# Shaping a minibinder to the surface of HypA

The binder covers a mostly helical surface of HypA, a hydrogenase maturation nickel metallochaperone from the Patescibacteria group. The patch combines the start of the target chain, a second helical stretch and nearby loops. The 93-residue minibinder faces it with its second and third helices. Every structure and binding effect here is a model's plausible estimate, not a measurement.

Target sequence: MHDLHLADKIIKQILEFGRQNNLQKIKSAYIKIGDIFEHGETISPENLQFNLIILSKATLAEGAKYEVEKMDNLGEYEIVEIEG

Starting binder: NNKKKIVKFIKELAQEVLNFLDEQEEDDEDDIIKHLKKMVKEFLEEGDWDDPEEVFEDFLLLMKALSQAFPKNEEFRELYEEVIDRLREKLNQ

Modelled complex:
């Protein structure tokens, strides 16, 4: 369940950014994810994208375009860009 | 002992959630329903060696995802409320 926990953490950060910058809506977010292991498997960018879509519903981030890309880091992620 | 009993109860609730998702109409192909089913199946497969506190936190987050997936769908909301109420009742025993 690490990918769902990671998605929850990312959505909370996106929403906080939106609140701090008085954004009325989040249009897109670009995330890079390194090798984060869960039970011998890495977190899939595709699964993370779906979880972001789900957890953003009924928030100001609903309907945003989420792009998730792999990067060559161990255990790290980065929210590269948020567009409102 | 109590922790093992709670984990077993949570797995039983998760199976009921999976049964509910299996009953949902798939003809309109909701990739979200398929993804939710995958997450519940993975949760059910992982639980036997997880820390009970982690199992509890994972289940609550899974239920949050389910309730947010279709926020205007009354059946999903009712399922969420029922499951959470049953879990609260179990924790008070």
């Amino acid at each position: 369940m690490h990918d769902l926990h990671l998605a929850d953490k990312i959505i909370k950060q996106i929403l906080e950014f939106g609140r701090q910058n008085n954004l009325q809506k989040i249009k897109s977010a670009y995330i890079k994810i390194g090798d984060i292991f869960e039970h011998g498997e890495t977190i899939s960018p595709e699964n993370l994208q779906f979880n972001l879509i789900i957890l953003s519903k009924a928030t100001l981030a609903e309907g945003a375009k989420y792009e998730v890309e792999k990067m060559d880091n161990l255990g790290e992620y980065e929210i590269v860009e948020i567009e409102g | 002992n109590n922790k093992k009993k709670i984990v077993k109860f949570i797995k039983e609730l998760a199976q009921e959630v999976l049964n509910f998702l299996d009953e949902q109409e798939e003809d309109d192909e909701d990739d979200i329903i398929k993804h939710l089913k995958k997450m519940v199946k993975e949760f059910l497969e992982e639980g036997d060696w997880d820390d009970p506190e982690e199992v509890f936190e994972d289940f609550l987050l899974l239920m949050k995802a389910l309730s947010q997936a279709f926020p205007k769908n009354e059946e999903f909301r009712e399922l969420y409320e029922e499951v959470i109420d049953r879990l609260r009742e179990k924790l008070n025993q």

Each mutant is made from the current lead, initially the starting binder, and compared with it. Substitutions are always in the binder.

## 1. What do E to D at position 57 and A to L at position 65 do?

On helix 3, E57 grazes the target's H5, and A65 rests against its L4. The pair is predicted to boost binding and becomes the current lead. D57 remains peripheral, while L65 reaches the target's L4, I54 and L55. Filling this hydrophobic patch probably explains the gain, although the binder's I32 loses contact with I54.

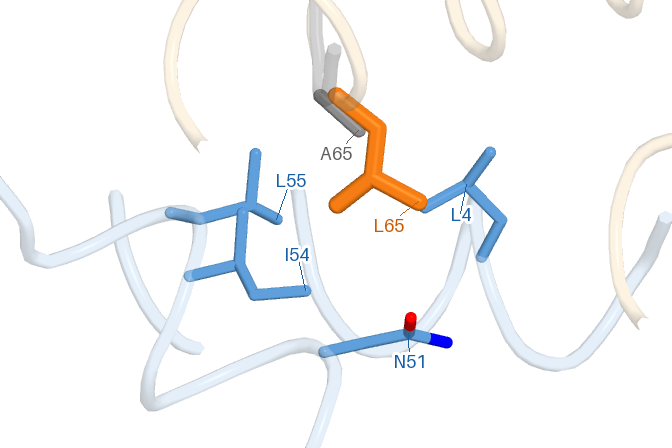
A to L at position 65, with the old side chain gray, the new one orange and target L4, N51, I54 and L55 blue. These views use one predicted model apiece and draw its polar contacts as dashes; the text goes by what most predictions agree on, which may be fewer bonds.

## 2. How about E to W at position 42, F to M at 43 and L to I at 62?

E42 lies near the target's like-charged D3, F43 leans on its M1, and L62 brushes M1 and L4. Predicted binding is sharply reduced. W42 meets the target's M1, E38 and H39, and I62 touches M1, but M43 has no stable partner. Losing the phenylalanine contact, along with helix 2's contacts to target N47, may outweigh the additions.

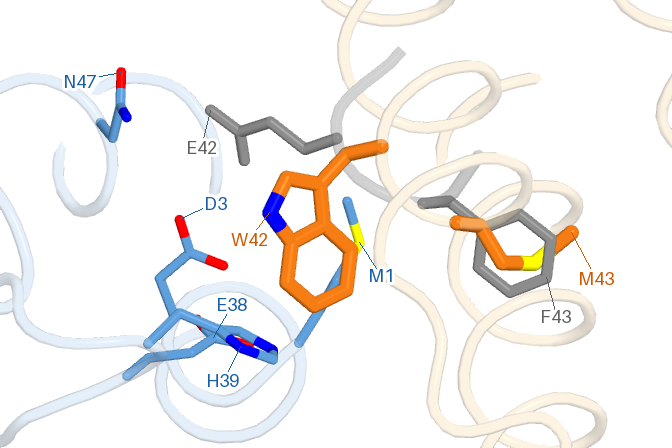
E to W at position 42 and F to M at 43, with target M1, D3, E38, H39 and N47.

## 3. What follows from E to H at position 46 and L to Y at 65?

E46 hydrogen-bonds to the target's M1 backbone and touches H39, near the like-charged E38. L65 occupies the hydrophobic patch. This mutant is inferior by the score. H46 keeps only the H39 contact. Y65 retains the patch and hydrogen-bonds to target N51, but contacts to N47 vanish, perhaps because the ring displaces helix 2.

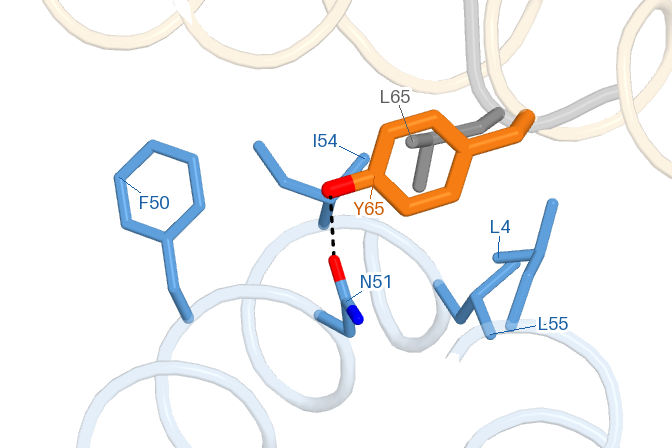
L to Y at position 65, with target L4, N51, I54 and L55.

## 4. And L to Y at position 65 with Q to F at 68?

Beside L65's patch, Q68 touches the target's L55 and hydrogen-bonds to the backbone of L55 and K57. These substitutions are predicted to diminish binding severely. The model cannot place the binder reliably, so new contacts are unknown. Phenylalanine cannot make those hydrogen bonds, and two rings may crowd each other.

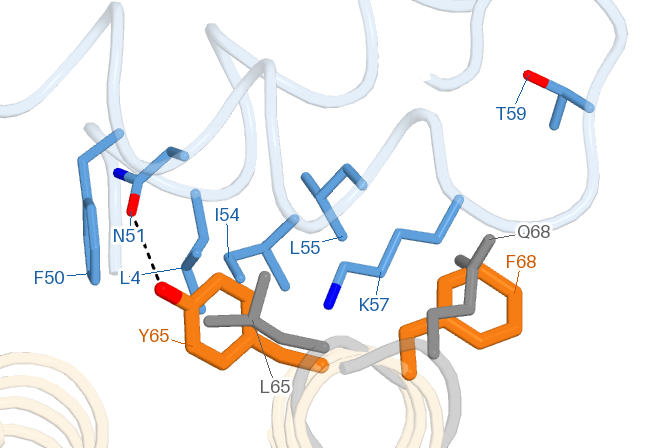
L to Y at position 65 and Q to F at 68, with target L4, I54, L55 and K57.

## 5. What comes of M to H at position 39 and L to I at 65?

M39 lies against the target's M1 and L4, and L65 against L4, I54 and L55. Predicted binding is reduced. I65 keeps the same partners, whereas H39 of the binder trades its packing for a hydrogen bond to target N51. That trade could be costly, as could isoleucine's branching close to the helix backbone.

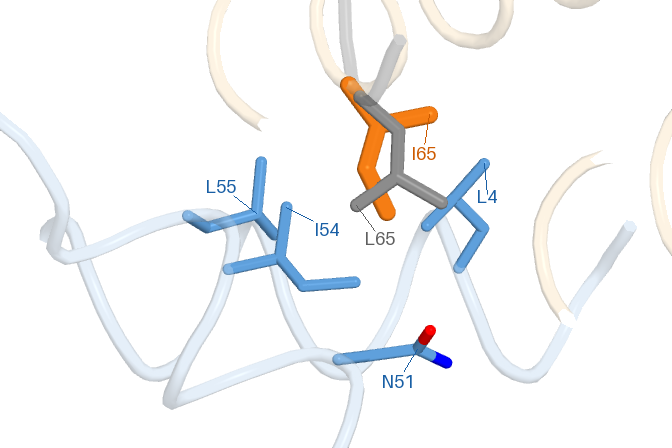
L to I at position 65, with target L4, I54 and L55.

## 6. What about H to Y at position 35, K to D at 38, E to A at 42 and F to L at 43?

The binder's H35 touches target N47 and F50 and hydrogen-bonds to N51, while K38 bonds to N47. E42 is near target D3, and F43 meets M1. The mutant is far inferior by the score. No dependable bound arrangement emerges. Changing so much of helix 2's face may remove its footing, but no single substitution can be blamed.

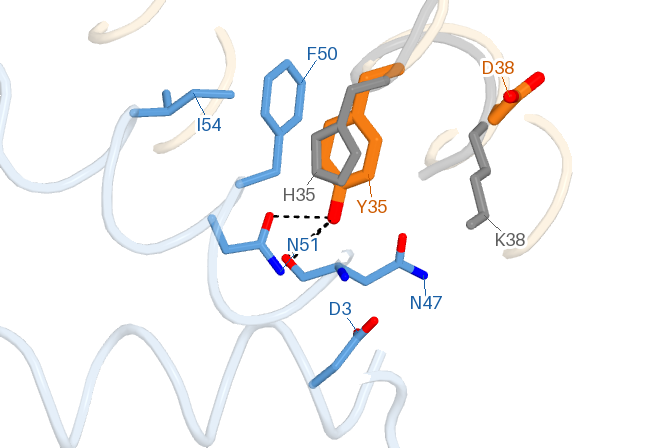
H to Y at position 35 and K to D at 38, with target D3, N47, F50 and N51.

## 7. What do K to R at position 34, E to K at 42 and Q to K at 68 bring?

K34 has no lasting target contact, E42 faces the acidic target D3, and Q68 bonds to the target backbone at L55 and K57. Predicted binding is improved, and all three carry forward. R34 stays free. K42 touches the target's M1 and forms salt bridges with D3 and E38, while K68 keeps the backbone bonds and adds packing against I54. Either lysine could account for the gain.

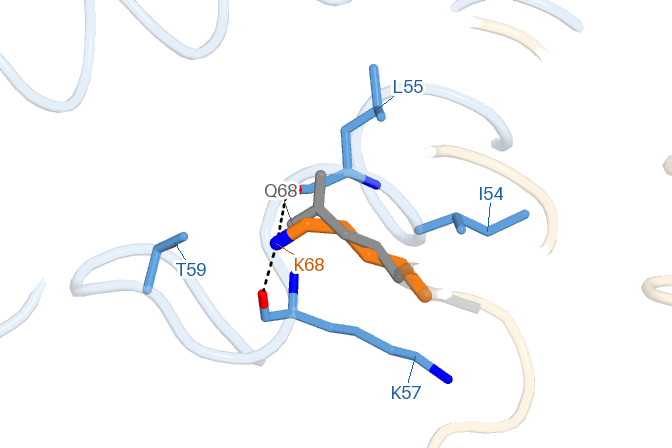
Q to K at position 68, with target I54, L55 and K57.

## 8. How does E to Y at position 46 go with L to V at 61?

E46 touches the target's H39 and shares a backbone hydrogen bond with it. L61 spans the target's L4, H5 and D8. The combination is predicted to diminish binding. Y46 loses the hydrogen bond, V61 no longer reaches H5, and K42 loses its salt bridge to target E38. Valine may be too short here.

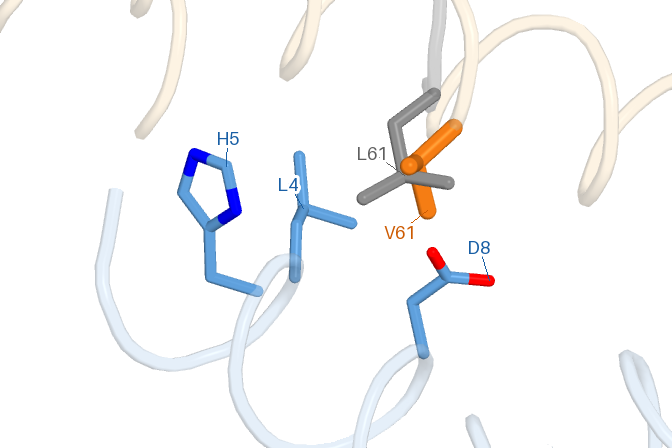
L to V at position 61, with target L4, H5 and D8.

## 9. What happens with E to K at position 23, E to D at 29 and M to Q at 39?

Only M39 has a steady partner, the target's M1. Predicted binding is essentially unchanged, so the current lead stays. Q39 still touches M1, and the other two remain unengaged. A polar side chain of similar length seems able to replace methionine.

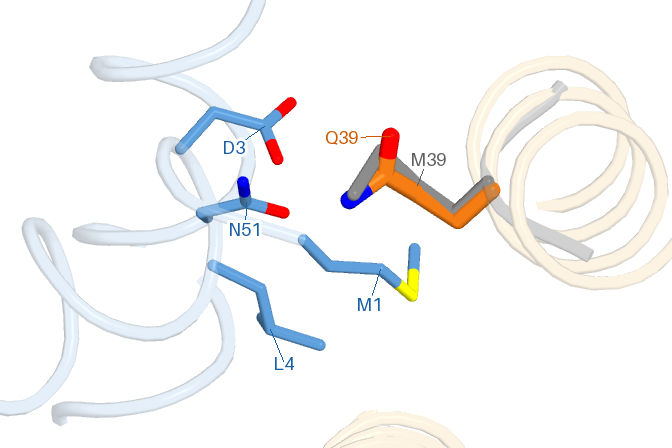
M to Q at position 39, with target M1, D3, L4 and N51.

## 10. What of D to P at position 31 and K to E at 42?

D31 rests on the target's F50, and K42 bridges to its D3 and E38. The mutant is about level by the score and is not kept. P31 still meets F50, while E42 gives up both salt bridges and faces D3's like charge. Unless proline compensates, those bridges contribute less than their chemistry suggests.

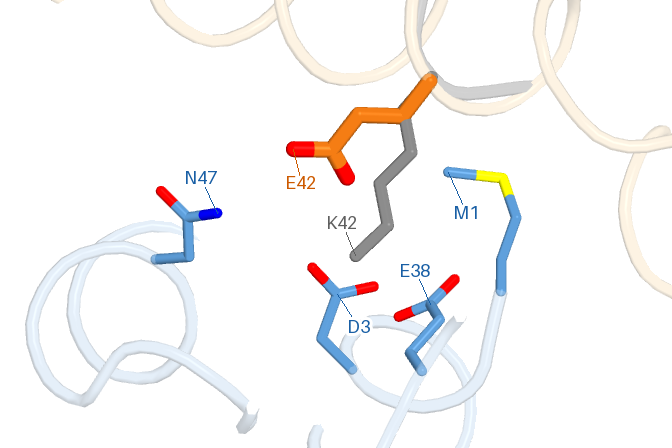
K to E at position 42, with target M1, D3 and E38.

## 11. What follows N to R at position 2, M to E at 39, A to G at 69 and P to M at 71?

N2 makes no steady contact, and M39 touches the target's M1. A69's backbone hydrogen-bonds to target K57, which P71 grazes. The mutant is superior by the score and becomes the current lead. E39 packs against the target's M1 and L4 and hydrogen-bonds to N47, replacing a bond from the binder's K38, despite the nearby acidic D3. M71 meets target K57 and A58, G69 loses the backbone bond, and R2 stays free. E39 and M71 are the likeliest contributors.

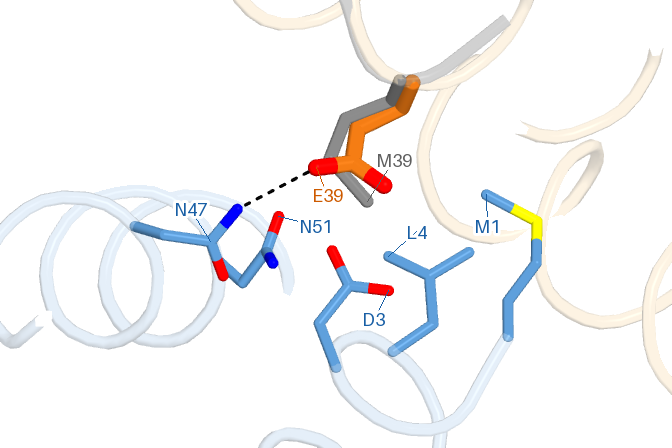
M to E at position 39, with target M1, D3, L4 and N47.

## 12. How do D to P at position 31 and L to S at 61 fare?

D31 touches the target's F50, and L61 covers its L4, H5 and D8. Predicted binding is greatly reduced. P31 keeps its contact, but S61 reaches only L4. Since the same proline appeared in a neutral mutant, the space left by serine is the likelier cause.

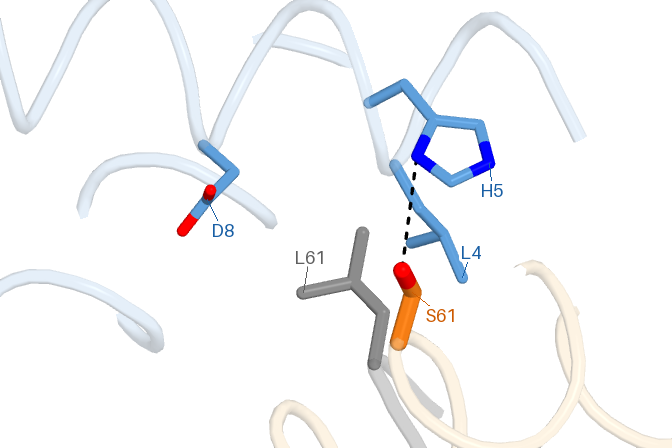
L to S at position 61, with target L4, H5 and D8.

## 13. What do E to V at position 25 and E to D at 46 do?

E25 sits in a loop with no steady target partner, while E46 packs against and hydrogen-bonds to the target's H39. The pair is predicted to boost binding, and both substitutions join the current lead. D46 keeps the same interactions and V25 gains none, so the contacts do not explain the result.

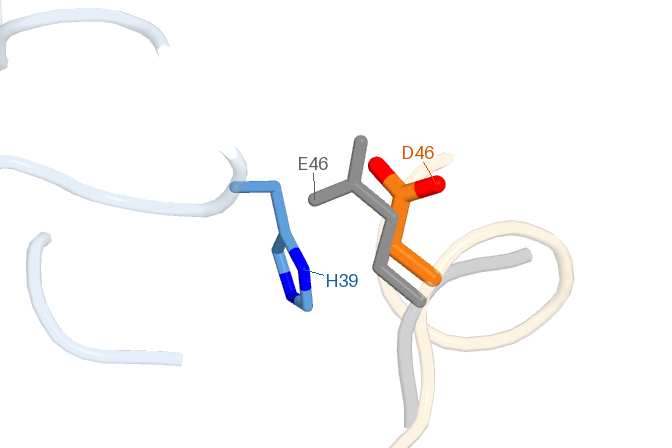
E to D at position 46, with target H39.

## 14. What about F to R at position 43 and L to M at 65?

F43 touches the target's M1, and L65 its L4, N51, I54 and L55. This mutant is inferior by the score. R43 leaves M1 for L4 and a salt bridge with target D3, and M65 loses N51. The binder's H35 also lets go of target N47 and N51, suggesting that the new bridge comes at the expense of helix 2's fit.

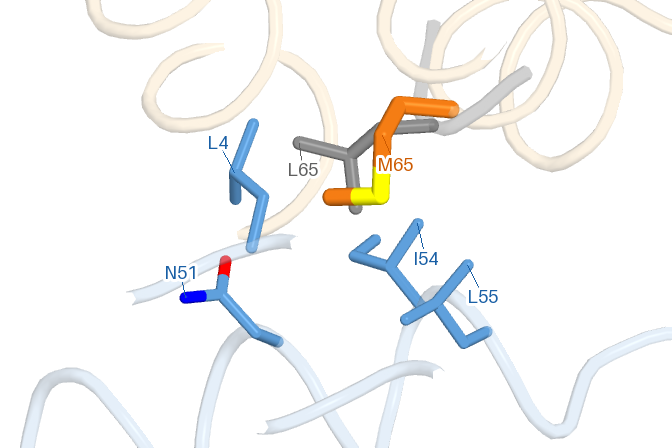
L to M at position 65, with target L4, N51, I54 and L55.

## 15. And E to L at position 39, K to R at 42, D to N at 58 and L to F at 61?

E39 bonds to the target's N47, K42 to D3 and E38, and D58 to M1 and H5, while L61 covers L4, H5 and D8. Together they are predicted to diminish binding strongly. N58 keeps its hydrogen bonds, but L39 cannot bond to N47, R42 retains only D3, and F61 loses L4. The binder's D46 also leaves target H39. Several losses probably add up.

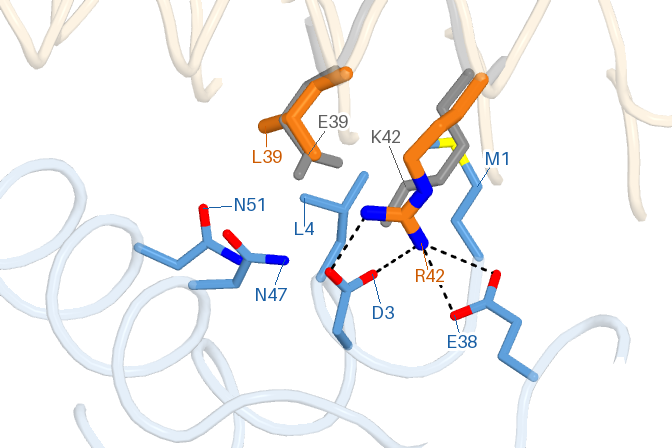
E to L at position 39 and K to R at 42, with target M1, D3, L4, E38 and N47.

## 16. What comes of F to Q at position 43 and L to M at 61?

F43 rests on the target's M1, and L61 on its L4, H5 and D8. Predicted binding is reduced. Both replacements keep the same partners, so contacts alone give no explanation. The more flexible side chains may fit less snugly.

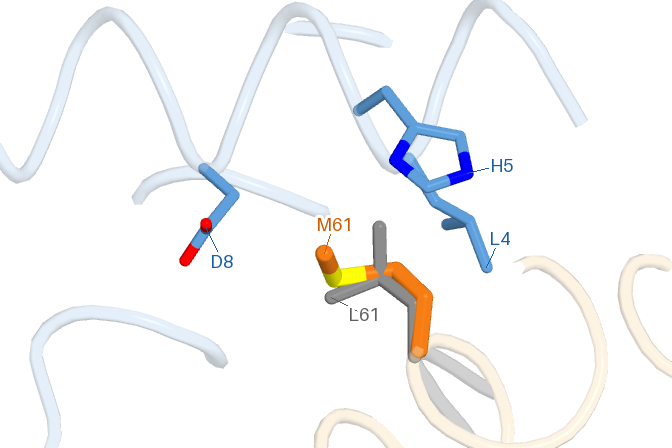
L to M at position 61, with target L4, H5 and D8.

## 17. What happens with E to Y at position 39 and L to Q at 61?

E39 touches the target's M1 and L4 and bonds to N47, while L61 lies across L4, H5 and D8. The result is inferior by the score. Y39 hydrogen-bonds to target D3 and N51 instead, and Q61 keeps leucine's partners. A polar amide may suit L4 poorly, and the binder's I32 and L62 lose hydrophobic contacts.

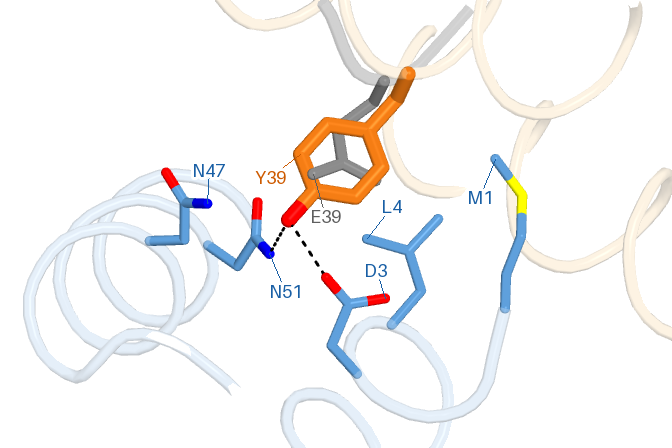
E to Y at position 39, with target M1, D3, L4, N47 and N51.

## 18. How about E to D at position 39 and E to Q at 54?

E39 reaches the target's M1, L4 and N47, whereas E54 only skims M1. Predicted binding is markedly reduced. Q54 remains marginal, grazing target H5. D39 loses L4 and N47 yet stays near the negative D3. The shorter acid seems to keep the repulsion without glutamate's useful reach, even though the binder's K38 bonds to N47 again.

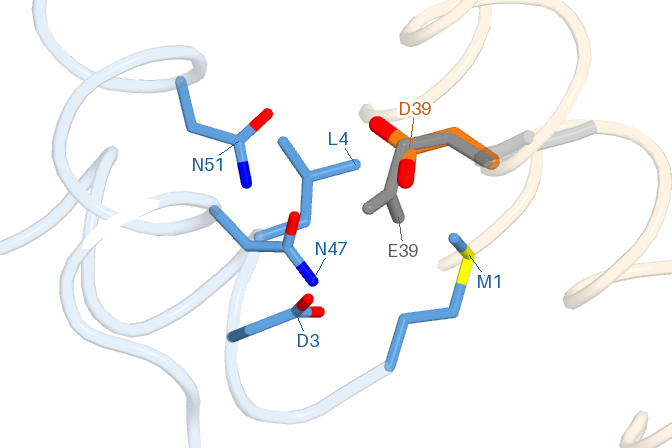
E to D at position 39, with target M1, D3, L4 and N47.

## What does this target want from a binder?

The best design is mutant 13, which carries the substitutions of mutants 1, 7, 11 and 13. It is far superior to the starting binder by the score, and its interface is predicted with confidence.

Final binder: NRKKKIVKFIKELAQEVLNFLDEQVEDDEDDIIRHLKKEVKKFLEDGDWDDPEEVFDDFLLLMKLLSKGFMKNEEFRELYEEVIDRLREKLNQ

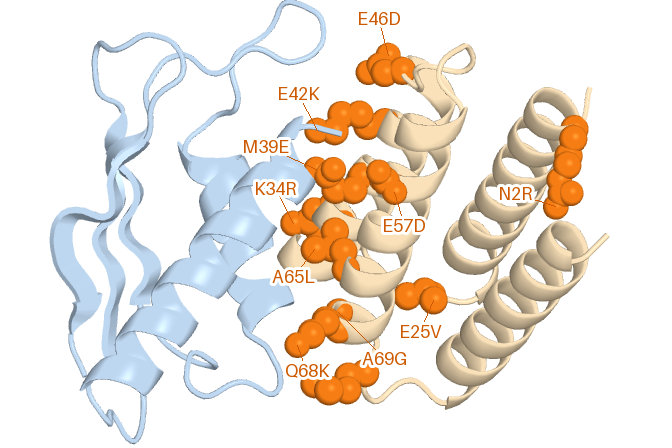
The final complex, with the target pale blue, the binder pale orange and side chains that differ from the start as orange spheres.

The predictions favor a hydrophobic center, with leucine at binder position 65 against the target's L4, I54 and L55, leucine at 61 across L4, H5 and D8, and phenylalanine at 43 on M1. Every mutant replacing one of these fares worse, though always alongside other substitutions.

Around that center, they favor polar side chains of suitable reach: glutamate at 39 for target N47, aspartate at 46 beside target H39, and lysine at 68 for the target backbone at K57. The binder's H35 and D58 hydrogen-bond to target N51 and H5, and K64 pairs with D8, but their individual worth is untested. Lysine at 42 complements the target's acids yet appears dispensable.

The predictions argue against shrinking position 61, shortening the acid at 39, and putting aromatic rings at 61, 65 or 68. A new hydrogen bond or salt bridge does not guarantee better predicted binding, especially when existing packing is lost.